The target was an archaeal AMMECR1 domain-containing protein.

Target sequence: MLTKPELIEVDKPTEYPEKVSLGEDGLIVESCFGRGLLLPQVAVEWQWDEEEFLSNTCMKAGLNLDCWLEPDINIYKFQSQIFEE

Starting nanobody: QVQLVESGGGSVQAGGSLRLSCAASGNTDSIYVLGWFRQAPGKEREGVAALWTIDGVTYYADSVKGRFTVSLDNAKNTVYLQMNSLKPEDTALYYCAANHGDVVPPGGLGNWADYWGQGTQVTVSA

Co-folded model of the target and the binder:
Amino acid sequence: MLTKPELIEVDKPTEYPEKVSLGEDGLIVESCFGRGLLLPQVAVEWQWDEEEFLSNTCMKAGLNLDCWLEPDINIYKFQSQIFEE
Amino acid sequence: QVQLVESGGGSVQAGGSLRLSCAASGNTDSIYVLGWFRQAPGKEREGVAALWTIDGVTYYADSVKGRFTVSLDNAKNTVYLQMNSLKPEDTALYYCAANHGDVVPPGGLGNWADYWGQGTQVTVSA
Repeated sequence: MLTKPELIEVDKPTEYPEKVSLGEDGLIVESCFGRGLLLPQVAVEWQWDEEEFLSNTCMKAGLNLDCWLEPDINIYKFQSQIFEE
Repeated sequence: QVQLVESGGGSVQAGGSLRLSCAASGNTDSIYVLGWFRQAPGKEREGVAALWTIDGVTYYADSVKGRFTVSLDNAKNTVYLQMNSLKPEDTALYYCAANHGDVVPPGGLGNWADYWGQGTQVTVSA
């Protein structure tokens, strides 16, 4: 199960990497041109750092690798919830 | 291993309404986008509506905005397309579609589907 996505609030785009927890956070990148999603485990599977995770999520939205540095972008994070029953 | 079964198609006069249903079964827990495509005779299949399951965000083709509504009943694993104010140009074979995987392609109405239903015919007469 996935948690409700939370908009990542930053004063400037260079703050995004410090607000992403690899292996815990999935990402959604959204603009007027596209939307893309990567699950939390993908960054771990590919051994990406935070910037690589952000950049690859941009590509999933159909955007440039550096889209997360642009002013008109929304980036959300979410987590996988594990339910024990 | 997702199966999609559409129902609710039929013939109506212009200005009428229909509600399509699509029941999803199999491994449905990993479906991230559900929605509808359509294909009119002699035309390419086009996206109609999409719903992102993580947050309920929806997208619609410009030609159907304000007339069609996509919705999801999680308890029944059923996605619906409420079609109001139907026009003859809405005549098409309507397909339920699903995306299943840990990498989701670009959103909106692009070519995002991994699974398809068999389609249900909608015919709108003038």

All structures and binding outcomes here were predicted, not measured.

The first design changed binder Ile54 to Val and Val104 to Asp (numbered sequentially along each chain). Ile54, in CDR2, lay against target Leu2, Pro5, Ile28, Leu37 and Phe78, while Val104, in CDR3, touched target Leu37. The pair was expected to hurt, so the starting nanobody remained the current lead. No reliable binding pose emerged, perhaps because a shorter side chain and a new charge suited this hydrophobic patch poorly.

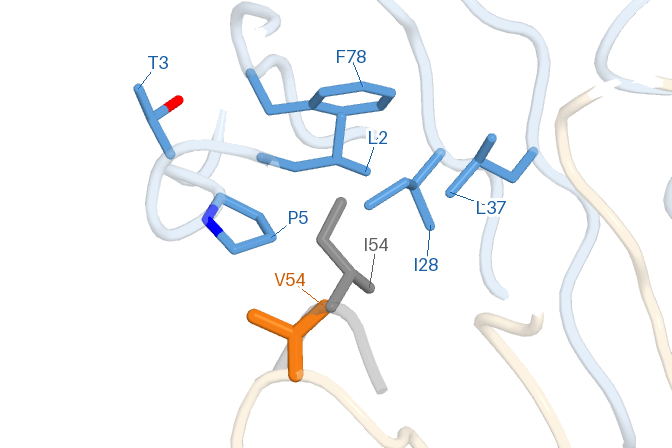
Binder Ile54 to Val, with the old side chain gray, the new one orange, and target residues including Leu2, Ile28 and Leu37 blue. Here and below, any dashes link polar atoms that lie close in one sampled model; the description keeps to bonds found in a majority of the models.

The second design combined Ile54 to Leu, at the same patch, with Asp102 to Tyr in CDR3, where the aspartate only grazed target Leu39, Gln41 and Val42. It was expected to be a weaker binder than the current lead. Its placement was uncertain; leucine's different branching may have mattered, but so may the bulky tyrosine.

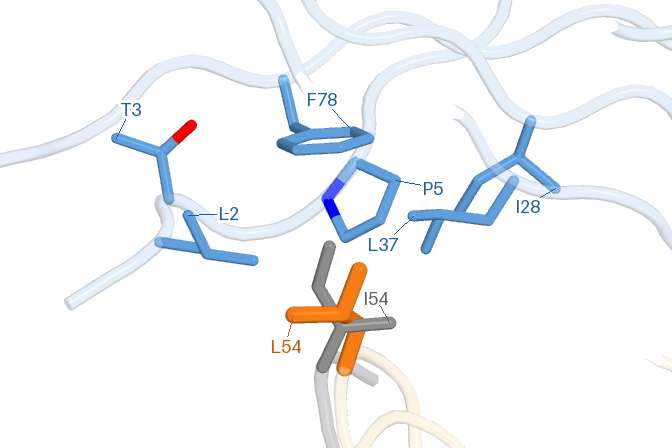
Binder Ile54 to Leu beside target Leu2, Pro5, Ile28, Leu37 and Phe78.

The same two binder positions were then edited differently, Ile54 to Trp and Asp102 to Lys. This too was expected to hurt. With no dependable pose, crowding by the large indole ring was only a possibility, inseparable from the charge reversal.

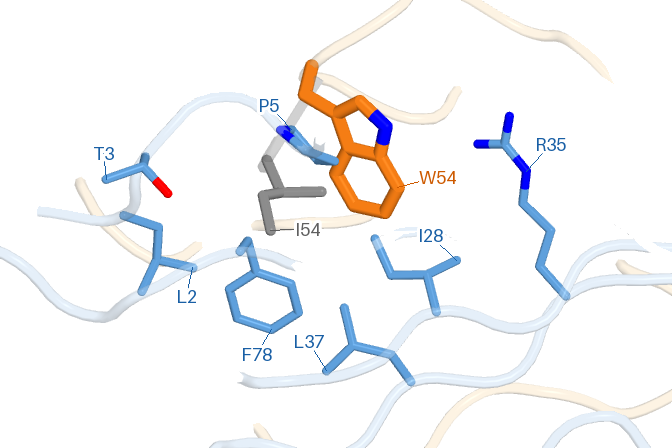
Binder Ile54 to Trp near target Pro5, Ile28, Arg35 and Leu37.

Next, Asp102 to Lys accompanied Tyr59 to Arg in CDR2. The tyrosine had hydrogen-bonded to target Glu30 and rested against target Arg35. Weaker binding was expected than for the current lead. The complex could not be modelled with confidence, although repulsion between the new arginine and target Arg35 was one plausible cost.

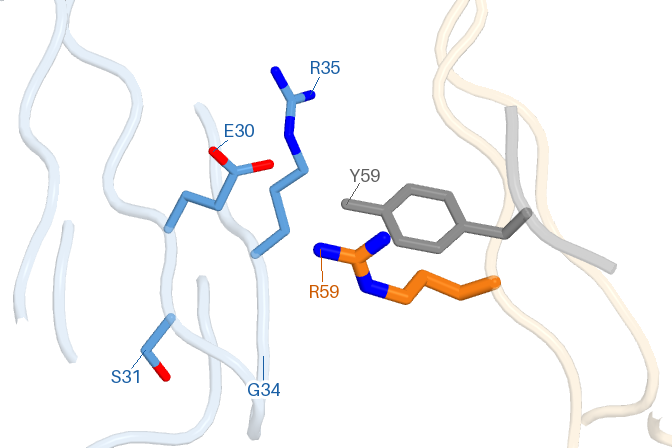
Binder Tyr59 to Arg with target Glu30, Ser31, Gly34 and Arg35.

The fifth design paired Tyr32 to Met with Ile54 to Lys. Binder Tyr32, in CDR1, had touched target Leu2 and Leu39, sharing the former with binder Ile54. The edits were expected to hurt, and no trustworthy pose resulted. Placing a charge among nonpolar residues, or giving up an aromatic ring, could have been responsible.

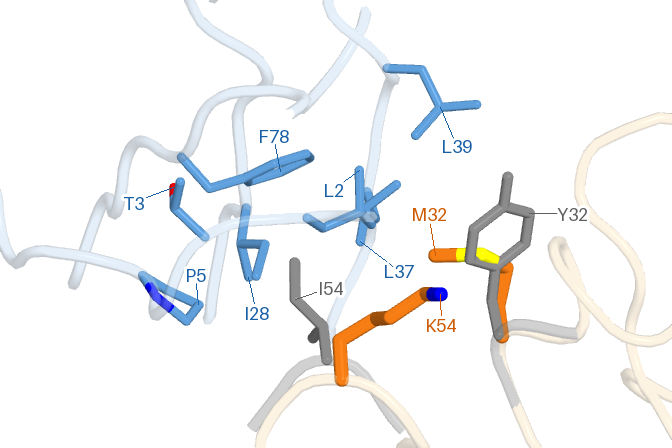
Binder Ile54 to Lys and Tyr32 to Met, laid onto the earlier design's pose, near target Leu2, Ile28, Leu37 and Leu39.

Trp52 to Glu was tried with Asp102 to Leu. In CDR2, the tryptophan had covered target Arg35, Gly36 and Leu37. This design was expected to bind more weakly than the current lead. Its contacts could not be assigned, but glutamate was probably a poor substitute for a broad aromatic surface.

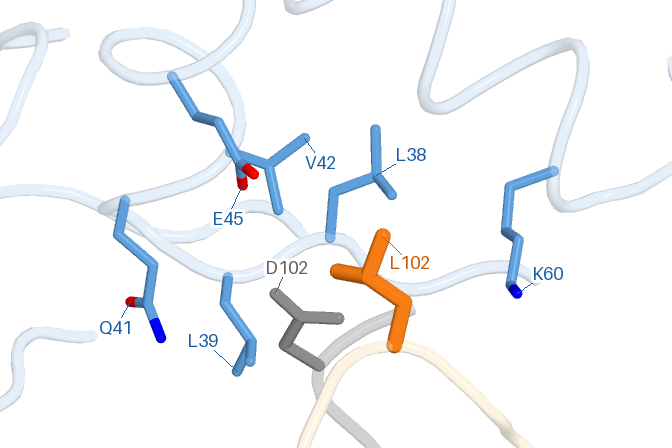
Binder Asp102 to Leu near target Leu39, Gln41, Val42 and Glu45.

The seventh design made two neighbouring edits, Ile54 to Val and Asp55 to Asn. Binder Asp55 had touched target Pro5 and formed a salt bridge with target Arg35. The combination was expected to hurt. No clear pose was found, though neutral asparagine could not have kept the salt bridge, and valine offered less surface for packing.

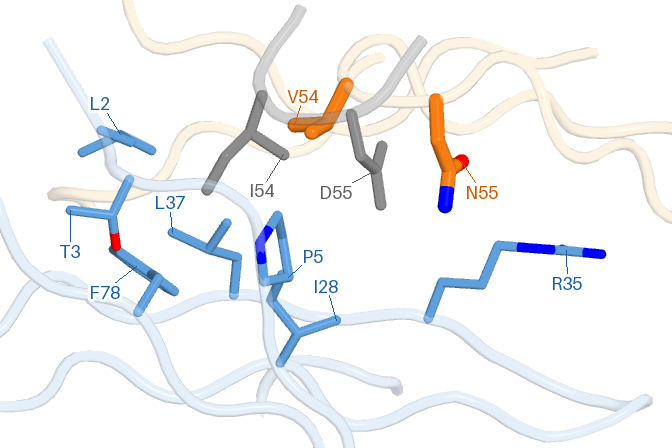
Binder Ile54 to Val and Asp55 to Asn with target Pro5, Ile28, Arg35 and Leu37.

Trp52 to Glu, which removed the ring from target Arg35, Gly36 and Leu37, was then paired with Asp102 to Tyr. Again a weaker binder was expected, and its position on the target was unresolved. The shared outcome of both Glu52 designs cast suspicion on the glutamate without isolating it.

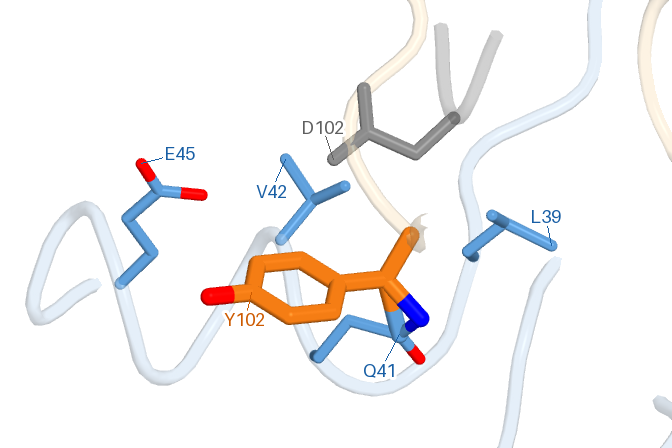
Binder Asp102 to Tyr beside target Leu39, Gln41, Val42 and Glu45.

The ninth design, still built on the starting nanobody, changed Trp52 to Phe and Val104 to Pro. Both old residues had touched target Leu37, with the tryptophan also reaching Arg35 and Gly36. It was expected to be a much stronger binder and became the current lead, carrying both edits forward.

The pose shifted. Binder Phe52 lay against target Ile28, Arg35 and Leu37, while binder Pro104 met target Trp46 and Trp48. Binder Tyr32 gained contact with target Leu37, and binder Tyr59 with target Cys32 and Phe33, whereas binder Ile54 left target Leu2, Pro5 and Ile28. Proline stiffens loops and packs well against aromatic rings, and the smaller phenylalanine may have let the nanobody settle differently. Neither edit could be credited alone.

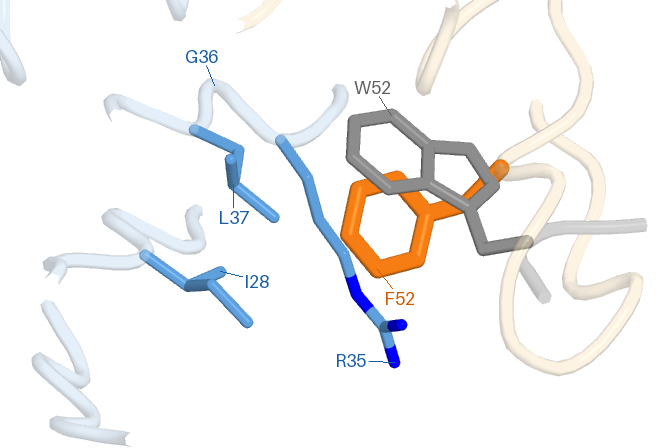
Binder Trp52 to Phe with target Ile28, Arg35, Gly36 and Leu37.

Two CDR3 edits followed, Gly101 to Asn and Val103 to Ile. The glycine had shared a backbone hydrogen bond with target Leu39, and the valine's backbone had bonded to target Lys60. Together the edits were expected to hurt greatly. Both bonds survived, and Asn101 added packing against target Leu37 and a hydrogen bond to its backbone, but binder Asn99 lost its bond to the backbone of target Lys60. These contacts did not readily explain so large a decline.

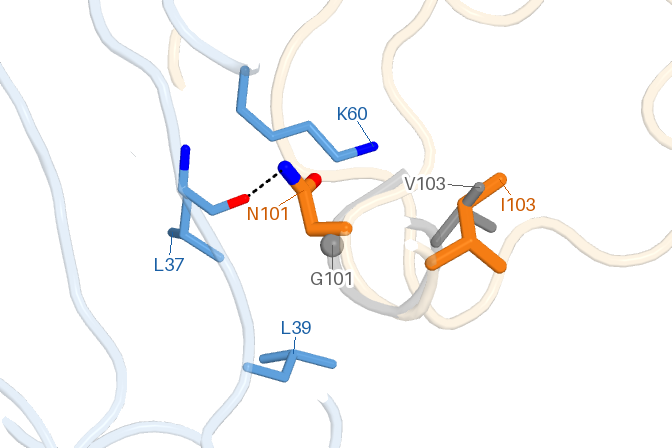
Binder Gly101 to Asn and Val103 to Ile near target Leu37, Leu39 and Lys60.

Gly101 to Asn was then made alone, at the backbone contact with target Leu39. The result was expected to be a much weaker binder than the current lead, and it had no reliable pose. This single edit was therefore enough for a large predicted loss, possibly because the loop needed glycine's compactness or backbone freedom.

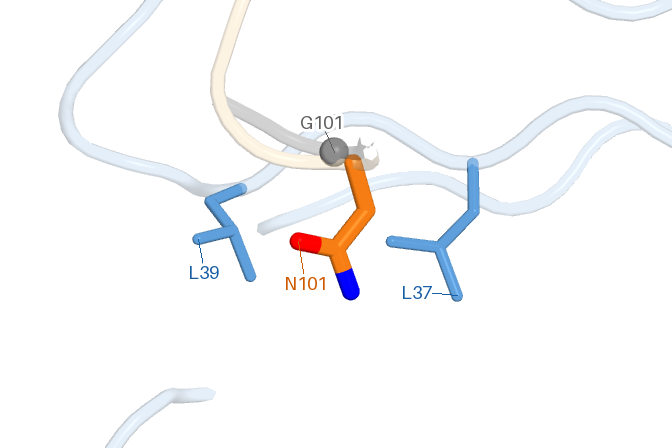
Binder Gly101 to Asn beside target Leu37 and Leu39.

The twelfth design combined Gly101 to Asn with Val57 to Ile in CDR2, where the valine had leaned on target Arg35. Much weaker binding was expected, and the nanobody could not be placed confidently. Since the asparagine alone had done likewise, little could be learned about the isoleucine.

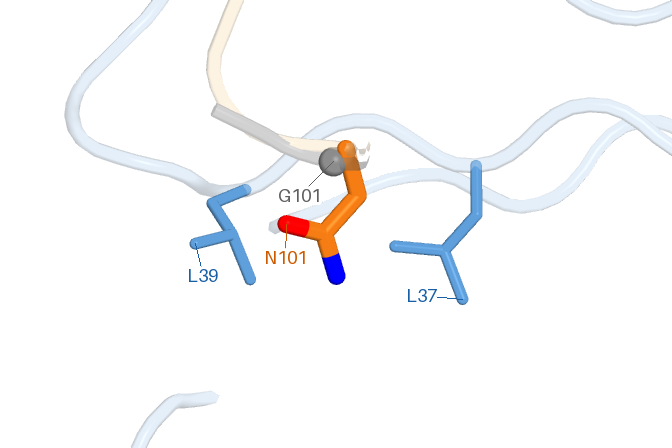
Target Leu37 and Leu39 around the binder's Gly101 to Asn edit.

Pro104 to Asn replaced the CDR3 ring that sat against target Trp46 and Trp48. This edit was expected to hurt. Asn104 still touched both tryptophans, suggesting that contact alone was insufficient and that proline's rigidity or nonpolar surface had contributed.

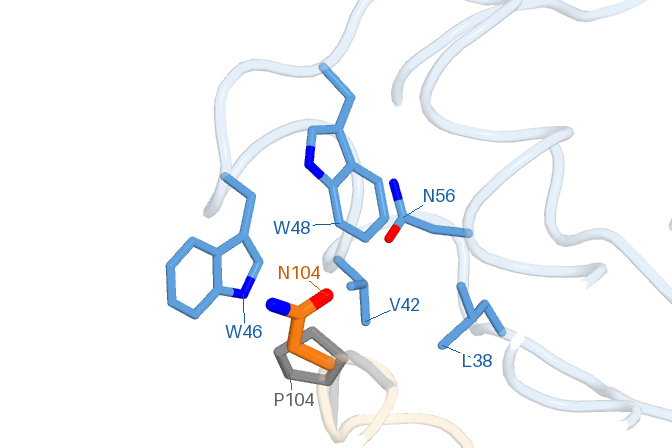
Binder Pro104 to Asn near target Val42, Trp46, Trp48 and Asn56.

Tyr59 to Arg was next tried by itself. In the current lead, this tyrosine hydrogen-bonded to target Glu30 and Arg35 and lay along target Cys32 through Arg35. A weaker binder was expected. Arg59 only touched target Cys32 and bonded to its backbone, forming no salt bridge with Glu30. The tyrosine's ring and hydroxyl apparently served this surface better than a flexible, positive side chain.

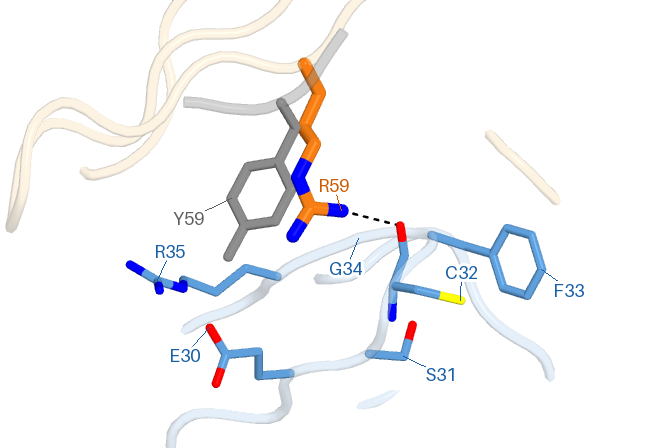
Binder Tyr59 to Arg with target Glu30, Cys32, Phe33 and Arg35.

The fifteenth design joined Gly101 to Asn with Pro105 to Thr. This CDR3 proline had rested on target Asn56, Met59 and Lys60, all helical residues. The pair was expected to hurt. Asn101 kept the backbone bond to target Leu39 and again engaged Leu37, while Thr105 hydrogen-bonded to target Lys60 through both backbone and side chain. In CDR2, Ile54 regained target Leu2 and Pro5, Phe52 traded target Ile28 for Gly36, and Tyr59 lost its contact with target Phe33 and its bond to Arg35. The predicted loss was milder than with Asn101 alone, so threonine may have partly compensated.

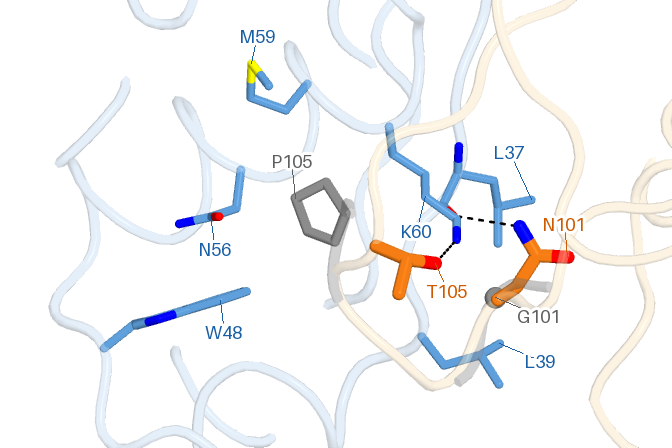
Binder Gly101 to Asn and Pro105 to Thr with target Leu37, Leu39, Asn56, Met59 and Lys60.

Gly101 to Leu was then paired with Asp102 to Gly. Both old residues contacted target Leu39 in the current lead, and the aspartate also hydrogen-bonded to target Gln41, close to the like charge of Glu45. These edits were expected to hurt severely. No credible pose emerged; added bulk at binder position 101 and the loss of the aspartate's contacts could both have contributed.

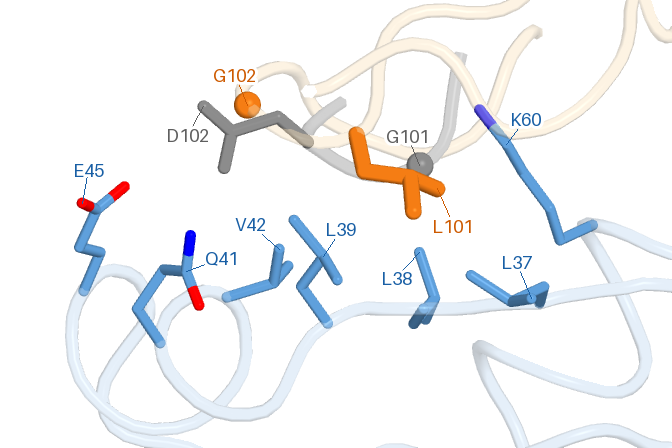
Binder Gly101 to Leu and Asp102 to Gly near target Leu37, Leu39, Gln41 and Glu45.

Asp102 to Leu, made alone, put a nonpolar side chain where the aspartate had met target Leu39 and Gln41. The design was expected to be a far weaker binder. Leu102 touched both residues but could not hydrogen-bond to Gln41. Binder Asn99 and His100 lost their bonds to target Lys60, as did binder Tyr59 to target Arg35. Binder Trp112 gained a backbone bond to target Lys60, and binder Ile54 regained target Leu2 and Pro5. The broken hydrogen bonds seemingly outweighed these gains and any relief of repulsion from target Glu45.

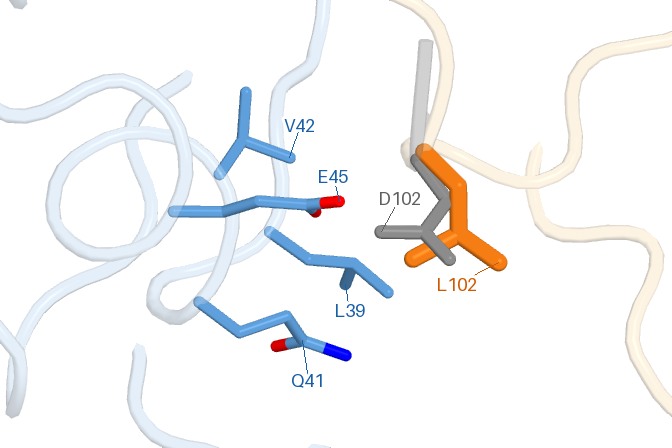
Binder Asp102 to Leu beside target Leu39, Gln41, Val42 and Glu45.

Pro106 to Arg changed a CDR3 residue that had no consistent contact with the target. The edit was expected to help, and this design became the current lead. Arg106 made no lasting contact either, so the contacts did not explain the gain; altered loop shape or long-range attraction to the acidic target was possible.

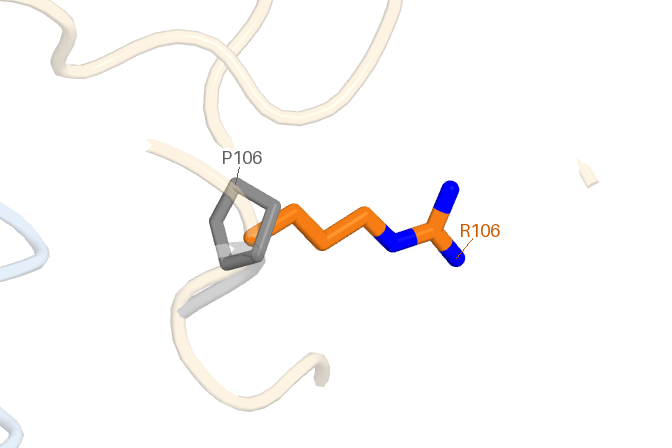
Binder Pro106 to Arg, with no target residue close enough to be drawn.

The best design overall carried Trp52 to Phe, Val104 to Pro and Pro106 to Arg. It was expected to be a much stronger binder than the starting nanobody, and its interface was modelled with moderate confidence.

Final sequence: QVQLVESGGGSVQAGGSLRLSCAASGNTDSIYVLGWFRQAPGKEREGVAALFTIDGVTYYADSVKGRFTVSLDNAKNTVYLQMNSLKPEDTALYYCAANHGDVPPRGGLGNWADYWGQGTQVTVSA

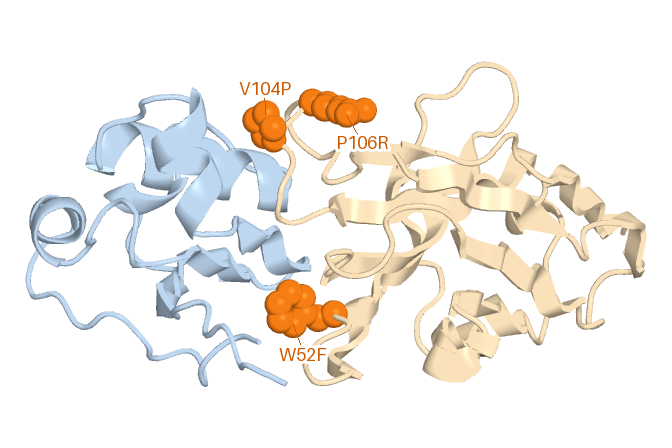
The whole final complex, with the target pale blue, the binder pale orange and the side chains that differ from the start as orange spheres.

The predictions favored aromatic side chains at binder positions 32, 52 and 59: Tyr32 against target Leu2, Leu37 and Leu39, Phe52 against target Ile28, Arg35 and Leu37, and Tyr59 bonding to target Glu30 and Arg35. Binder Asp55 and Val57 added a salt bridge and packing at that same arginine. In CDR3, the preferred residues were Gly101 against the backbone of target Leu39, a hydrogen-bonding Asp102 at target Gln41, and a rigid, nonpolar Pro104 against target Trp46 and Trp48, with Arg106 preferred for unclear reasons. Target Lys60 was held by hydrogen bonds from binder Asn99, His100 and Val103, packing from Pro105 and a salt bridge from Asp114, although none of these was edited alone.

The predictions argued against adding a side chain at binder position 101, and against Arg59, Leu102 or Asn104. Designs that put glutamate at binder position 52 or replaced Ile54 also fared worse, though always with a second edit and only before the pose shifted. Overall, they favored keeping aromatic packing and the CDR3 hydrogen bonds intact over simply adding contacts.